# Editing a nanobody against a Roadblock/LAMTOR2 domain

The target is a bacterial Roadblock/LAMTOR2 domain-containing protein, or possibly one domain of it.

Target sequence: MGRMDDACKNVVTAVEGAIACGVVDLDTGMLLGINNGAQYTQTLNEIVAAATMDMFRGPNIMRIQQMVRVHRGLPENGENYFDEVHIVSKNNFHFAKTLRGGRAVIMLVTRKSTNIGMGWAQLRAAIPSVEPLVP

Starting nanobody binder: QVQLVESGGGLVQAGGSLRLSCAASGYTDGIHANGWFRQAPGKEREGVAAMRIDDGTTLYADSVKGRFTISRDKGKNTVYLQMDSLKPEDTATYYCAAFIKGPDGSIERHWGQGTQVTVSS

Computed backbone of the complex, before any changes:
Amino acid sequence: MGRMDDACKNVVTAVEGAIACGVVDLDTGMLLGINNGAQYTQTLNEIVAAATMDMFRGPNIMRIQQMVRVHRGLPENGENYFDEVHIVSKNNFHFAKTLRGGRAVIMLVTRKSTNIGMGWAQLRAAIPSVEPLVP
Amino acid sequence: QVQLVESGGGLVQAGGSLRLSCAASGYTDGIHANGWFRQAPGKEREGVAAMRIDDGTTLYADSVKGRFTISRDKGKNTVYLQMDSLKPEDTATYYCAAFIKGPDGSIERHWGQGTQVTVSS
């Protein structure tokens, strides 16, 4: 099990109600590390990684970033518009935060019984251990 | 507007090797990264290998590390996947991917039609 997988496991273990944690490379959609709890699940997989890439690097969100910078008189810089994203789906909470200046994203999926503050606290606490592992 | 064509798939005995090719044509100037993904029947598509073109960084799924190698021929706009020490669990349809990065940093994915790899015992 890789060191990134261990960091994801630590987040899942630390958050009551967590069902998955993973890290996605935003240039390629490759999962750099993943923990899907005790059984194989579709919670974090290549489809979710692709959706995450679209959310942070899709043409529409990057166009919004460009428009904001143009309005402010700033040159285009290619930075991500979103830094942190919280999504409430029908069955789950989703937490996502950029790493390494937007080269990657760490993601946490939980049940709705999870304390949202704890979810964010543990996800952010993982950053020092996961950021150096992003290639 | 970019088109990707995979080739090199086939039937091979366990322990054997195959080399997949992916030729890119059309609008190729924006390709920032290439990848290989695979999908076995009844399973979800998974990433196998990827390469960033600007710095040559390669990424591999743990299940293929040490057995598969991604490479690229710049002159031919072709990316390769060398697959050695093949196992029956490598049986899948293999898809080439191109990741086109716009000047604003946006990334769009493009897929080939896939090539079948079957590894027999």

The site on the target takes in a strand and loop running from Asp25 to Met30, a largely helical stretch from Glu46 to Gln66, and the terminal Pro135. All structures and outcomes here are predicted by computer, and none has been checked by experiment.

Each mutant is made from, and compared with, the reference: the best design so far, initially the starting nanobody.

## 1. G102L

What happens when binder Gly102, in CDR3, becomes leucine?

Result: Predicted affinity is essentially unchanged. Neither residue makes lasting contact with the target, so the added side chain seems to have nothing to grip. The reference keeps glycine.

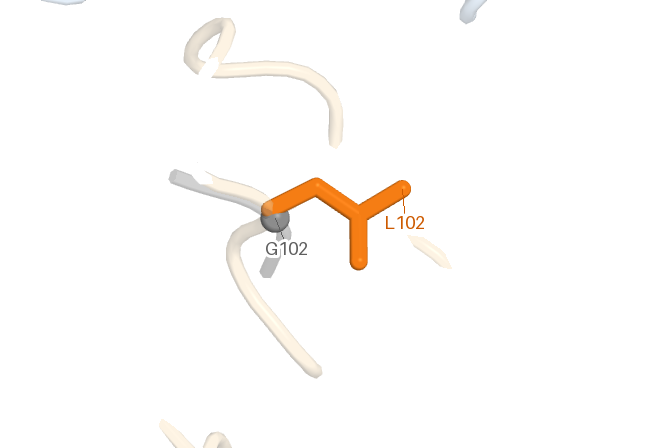
G102L, with the old side chain gray and the new one orange; target residues, blue in the close-ups, are too distant to appear here. Only one of the repeated predictions is pictured each time, with dashes for its possible hydrogen bonds; the text counts only contacts that most of the models share.

## 2. L59Y

How does tyrosine fare in place of binder Leu59, in CDR2?

Result: The modelled interface deteriorates, and leucine stays. Leucine rests against target Asp25, Thr28, Met30 and Pro135, whereas tyrosine loses the first two and picks up Leu32. The rigid ring may be too bulky to settle here.

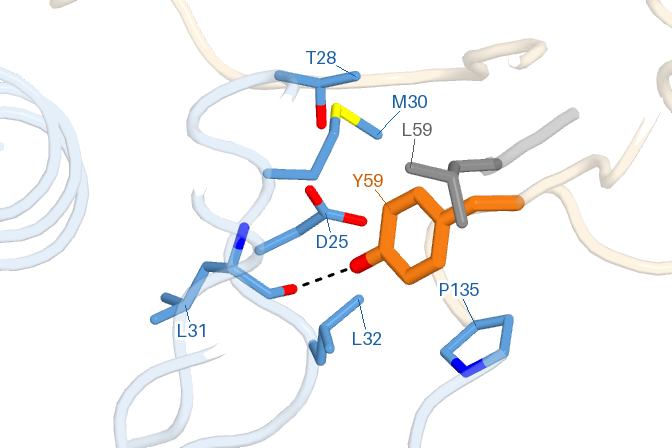
L59Y among target Asp25, Thr28, Met30, Leu32 and Pro135.

## 3. R52I

What follows from replacing binder Arg52, in CDR2, with isoleucine?

Result: Predicted binding holds steady, and the edit is not adopted. Arginine forms salt bridges with target Asp25 and Asp27 and a hydrogen bond to the Pro135 backbone; isoleucine retains only packing against Asp27. Arginine's attractions may be partly offset by repulsion from nearby target Arg103.

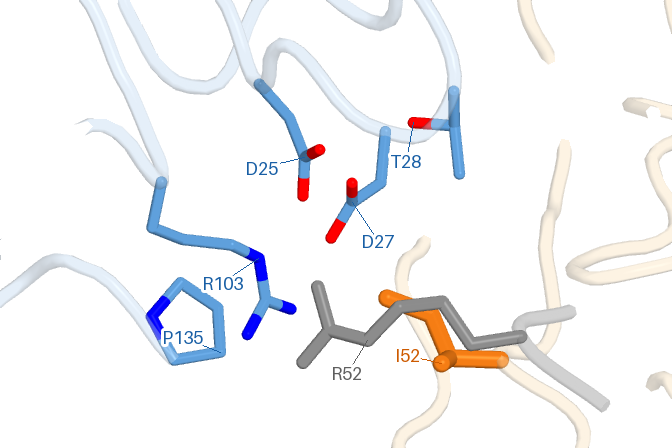
R52I beside target Asp25, Asp27, Thr28, Arg103 and Pro135.

## 4. S106G

What is the effect of turning binder Ser106, in CDR3, into glycine?

Result: The modelled interface is about as good as before. Serine's packing against target Pro59 and Met62 fades to a light touch, while binder Asp104 gains contact with target Arg63, perhaps compensating. Serine is retained.

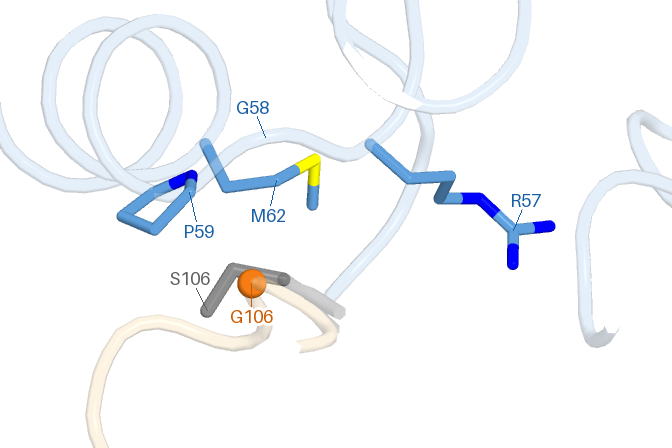
S106G with target Arg57, Gly58, Pro59 and Met62.

## 5. G105E

What does glutamate do in place of binder Gly105, in CDR3?

Result: Predicted affinity hardly moves, so glycine remains. Glycine grazes target Arg57, Met62 and Gly78, and glutamate settles against Gly78. That gain may be cancelled elsewhere, as binder Leu59 and Ile107 lose their packing with target Thr28 and Arg57, respectively.

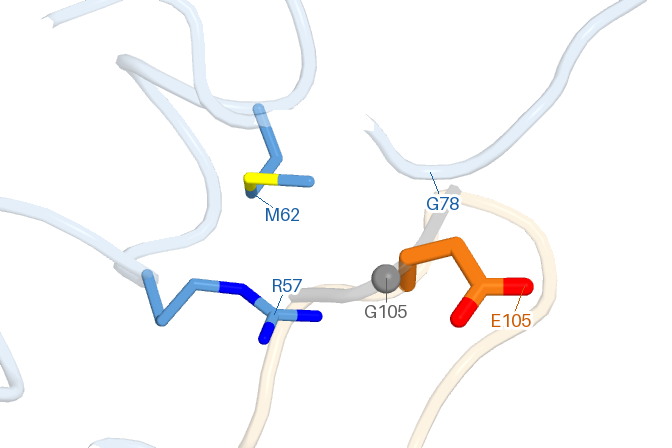
G105E near target Arg57, Met62 and Gly78.

## 6. A50Y

How does the design respond when binder Ala50, in CDR2, becomes tyrosine?

Result: The modelled interface deteriorates sharply, and the edit is dropped. Alanine's methyl group nestles against target Thr28 and Met30. Tyrosine cannot be placed reliably, so its contacts are unknown, though lack of room is a plausible cause.

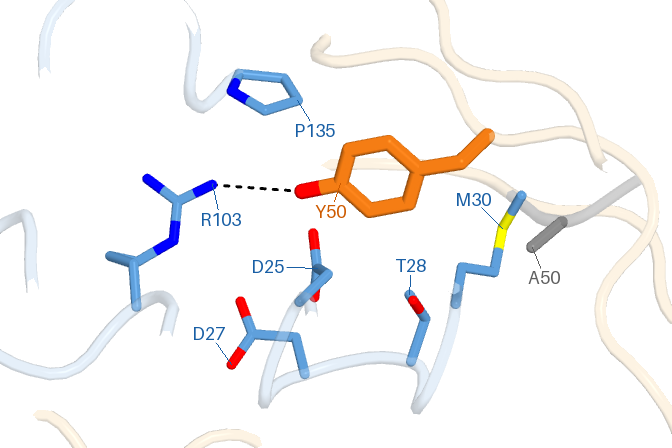
A50Y with target residues including Asp25, Asp27, Thr28 and Met30.

## 7. R52G

What if binder Arg52 becomes glycine?

Result: This edit is predicted to weaken binding, so arginine stays. Its contacts with target Asp25, Asp27 and Pro135 vanish; binder Ala50 also loses target Met30, and binder Leu59 loses target Thr28. Since isoleucine is tolerated, packing against target Asp27 seems to matter more than charge.

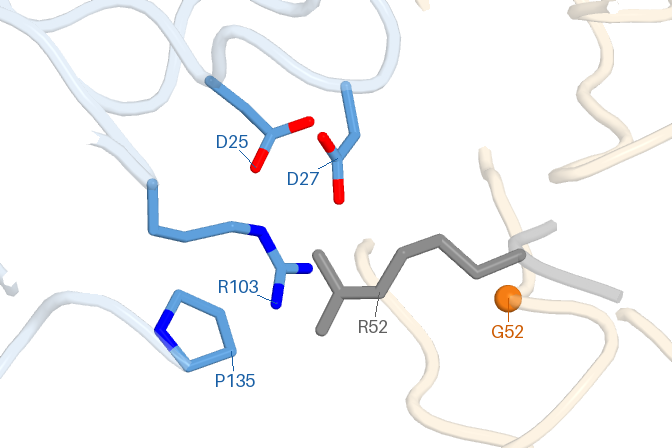
R52G beside target Asp25, Asp27, Arg103 and Pro135.

## 8. H32R

How does arginine compare with binder His32, in CDR1?

Result: Predicted affinity decreases, and histidine is kept. Packing against target Asp27 gives way to a salt bridge with it, and binder Asp54 gains another with target Arg103. However, the new arginine lies near positively charged target Arg57, and binder Leu59 loses target Thr28. These costs may outweigh the bridges.

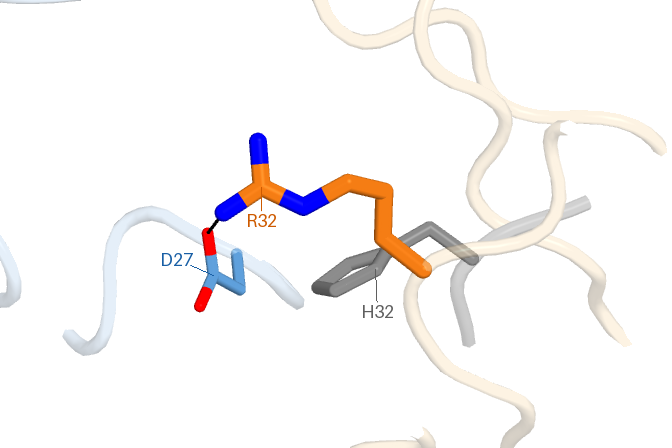
H32R next to target Asp27.

## 9. T57Y

What comes of exchanging binder Thr57, in CDR2, for tyrosine?

Result: The modelled interface deteriorates, leaving the reference unchanged. Both residues lie against target Pro135, but with tyrosine present, binder Leu59 loses its own contact there. The ring may crowd out its neighbour.

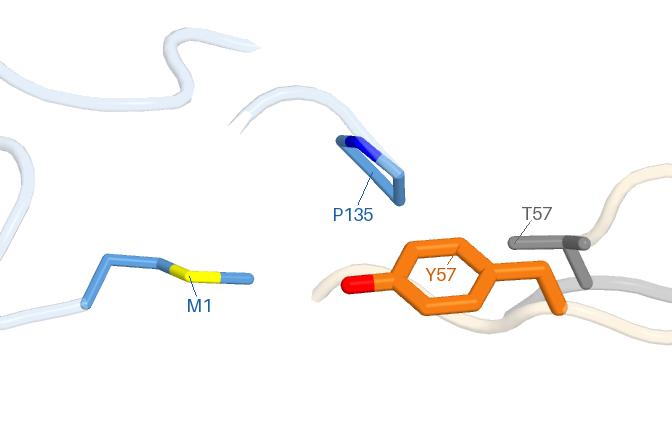
T57Y with target Met1 and Pro135.

## 10. F99I

What happens with isoleucine instead of binder Phe99, in CDR3?

Result: Predicted affinity stays level, and the edit is not carried forward. Phenylalanine touches target Thr28 and Met53, while isoleucine reaches only Thr28. The ring's contact with Met53 appears dispensable.

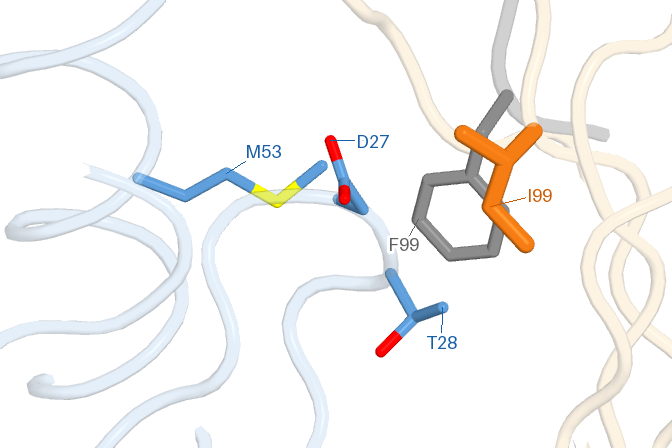
F99I near target Asp27, Thr28 and Met53.

## 11. R109L

How does leucine perform in place of binder Arg109, in CDR3?

Result: Predicted affinity decreases steeply, so arginine remains. It lies along target Ala50 and Met53 and forms a salt bridge with target Asp54. Leucine makes no stable contact, probably lacking both the reach and the charge.

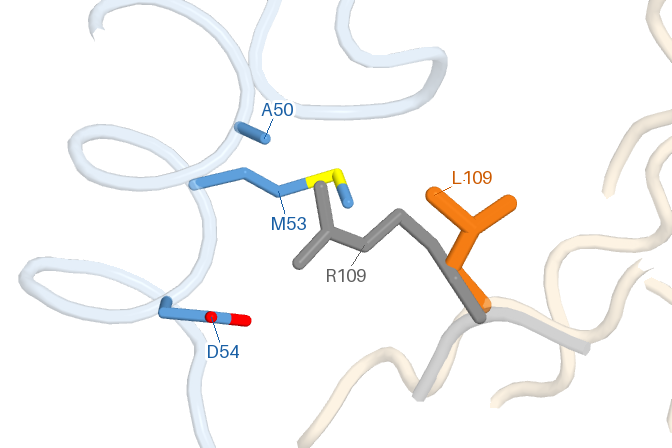
R109L with target Ala50, Met53 and Asp54.

## 12. D104Y

What follows when binder Asp104, in CDR3, becomes tyrosine?

Result: The modelled interface improves, and this mutant becomes the reference. Aspartate only skims the target, whereas tyrosine packs against the target helix at Met62, Arg63 and Gln66. A broad ring probably suits the methionine and the hydrocarbon portions of the other side chains.

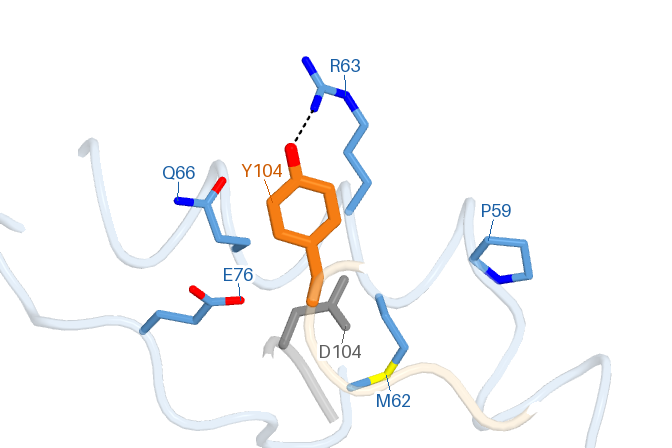
D104Y among target Pro59, Met62, Arg63, Gln66 and Glu76.

## 13. F99S

With D104Y in place, what does serine do at binder Phe99?

Result: The edit is predicted to strengthen binding and joins D104Y in the reference. Packing against target Thr28 and Met53 is traded for a hydrogen bond to the target Asp27 backbone. Binder Arg109 switches its salt bridge from target Asp54 to Glu46, and binder Ile107 loses contact with target Met53. The benefit may come from the hydrogen bond, which isoleucine's side chain cannot offer, or from this rearrangement.

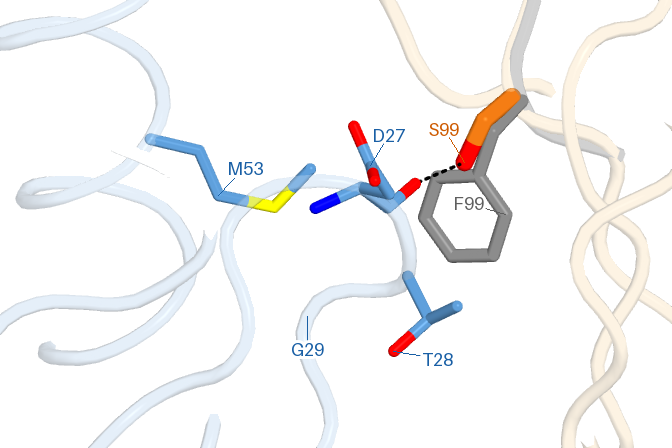
F99S beside target Asp27, Thr28, Gly29 and Met53.

## 14. R109F

What is the effect of phenylalanine at binder Arg109?

Result: The modelled interface deteriorates greatly, and arginine is retained. Its salt bridge with target Glu46 and packing against Met53 give way to a faint touch on target Thr28. Aromatic bulk seems no substitute for a long, charged side chain.

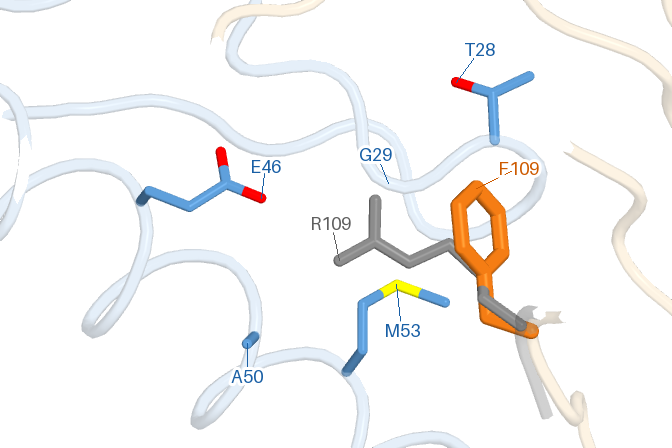
R109F with target Thr28, Gly29, Glu46, Ala50 and Met53.

## 15. L59S

What if binder Leu59 becomes serine?

Result: There is little change in predicted affinity, and leucine stays. In this reference it packs against target Asp25, Thr28, Met30, Leu32 and Pro135; serine merely brushes the last three. The contacts do not explain this tolerance, but comparison with L59Y suggests that excess bulk costs more than lost packing.

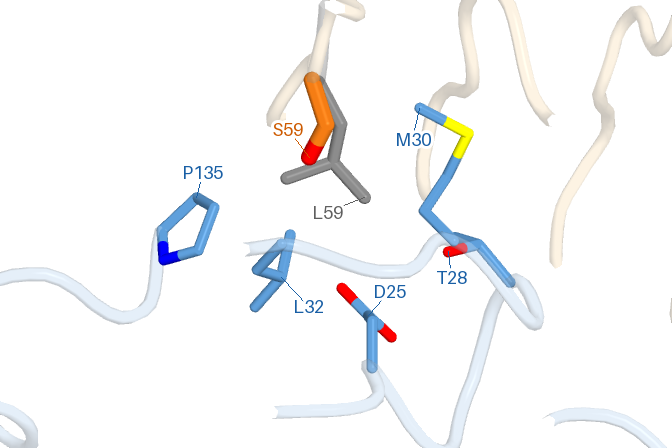
L59S among target Asp25, Thr28, Met30, Leu32 and Pro135.

## 16. A50Y

How does tyrosine at binder Ala50 fare alongside D104Y and F99S?

Result: It is again predicted to weaken binding severely, and alanine is kept. Tyrosine holds target Thr28 but loses Met30. Binder Arg52 loses its hydrogen bond to target Pro135, and binder Asp55 its salt bridge with target Arg103, although binder Ile107 gains target Met53. The ring probably pushes CDR2 out of position.

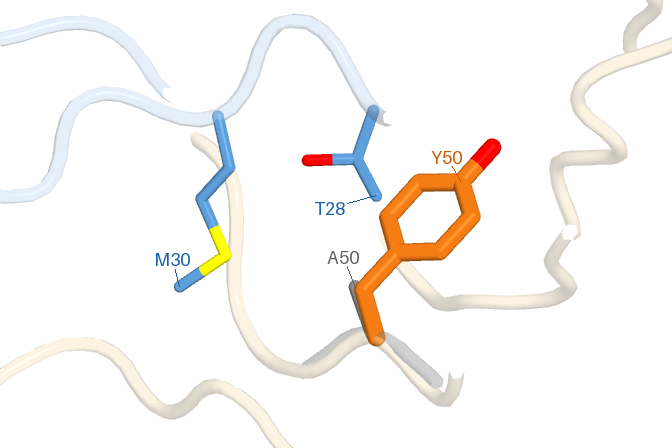
A50Y next to target Thr28 and Met30.

## 17. R109A

What comes of changing binder Arg109 to alanine?

Result: Predicted affinity decreases markedly, and the reference stands. Alanine keeps neither of arginine's contacts with target Glu46 and Met53. Binder Phe37 also loses target Glu46, while binder Ile107 gains target Met53. As with leucine and phenylalanine, lost charge and reach are the likely cause.

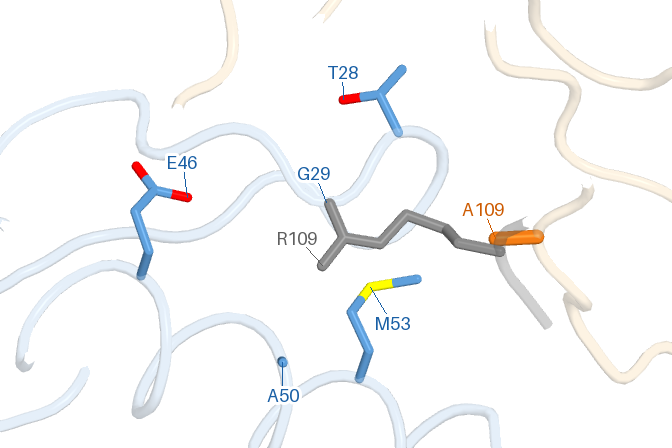
R109A with target Thr28, Gly29, Glu46, Ala50 and Met53.

## The final design

The best design carries D104Y and F99S. Its modelled interface is far better than the starting one and is predicted with confidence.

Final sequence: QVQLVESGGGLVQAGGSLRLSCAASGYTDGIHANGWFRQAPGKEREGVAAMRIDDGTTLYADSVKGRFTISRDKGKNTVYLQMDSLKPEDTATYYCAASIKGPYGSIERHWGQGTQVTVSS

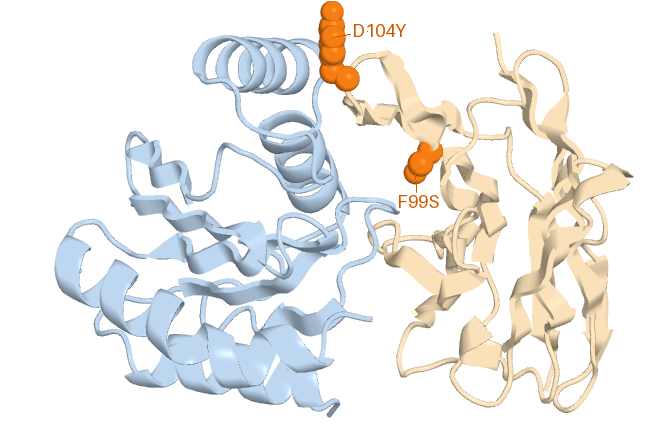
The final complex, with the target pale blue, the binder pale orange, and the side chains from D104Y and F99S as orange spheres.

## What this target wants from a binder

In the binder's CDR3, the predictions favor a long, positive Arg109 reaching target Glu46 and Met53, an aromatic Tyr104 against target Met62, Arg63 and Gln66, and a small, polar Ser99 bonding to the target Asp27 backbone.

In CDR2, they favor a small Ala50 against target Thr28 and Met30, and a side chain at binder position 52 large enough to pack against target Asp27, as arginine and isoleucine both do. In CDR1, His32 is preferred to an arginine that approaches target Arg57.

The predictions argue against tyrosine at binder positions 50, 57 and 59, glycine at 52, and nonpolar replacements for Arg109, with the heaviest penalties at positions 50 and 109.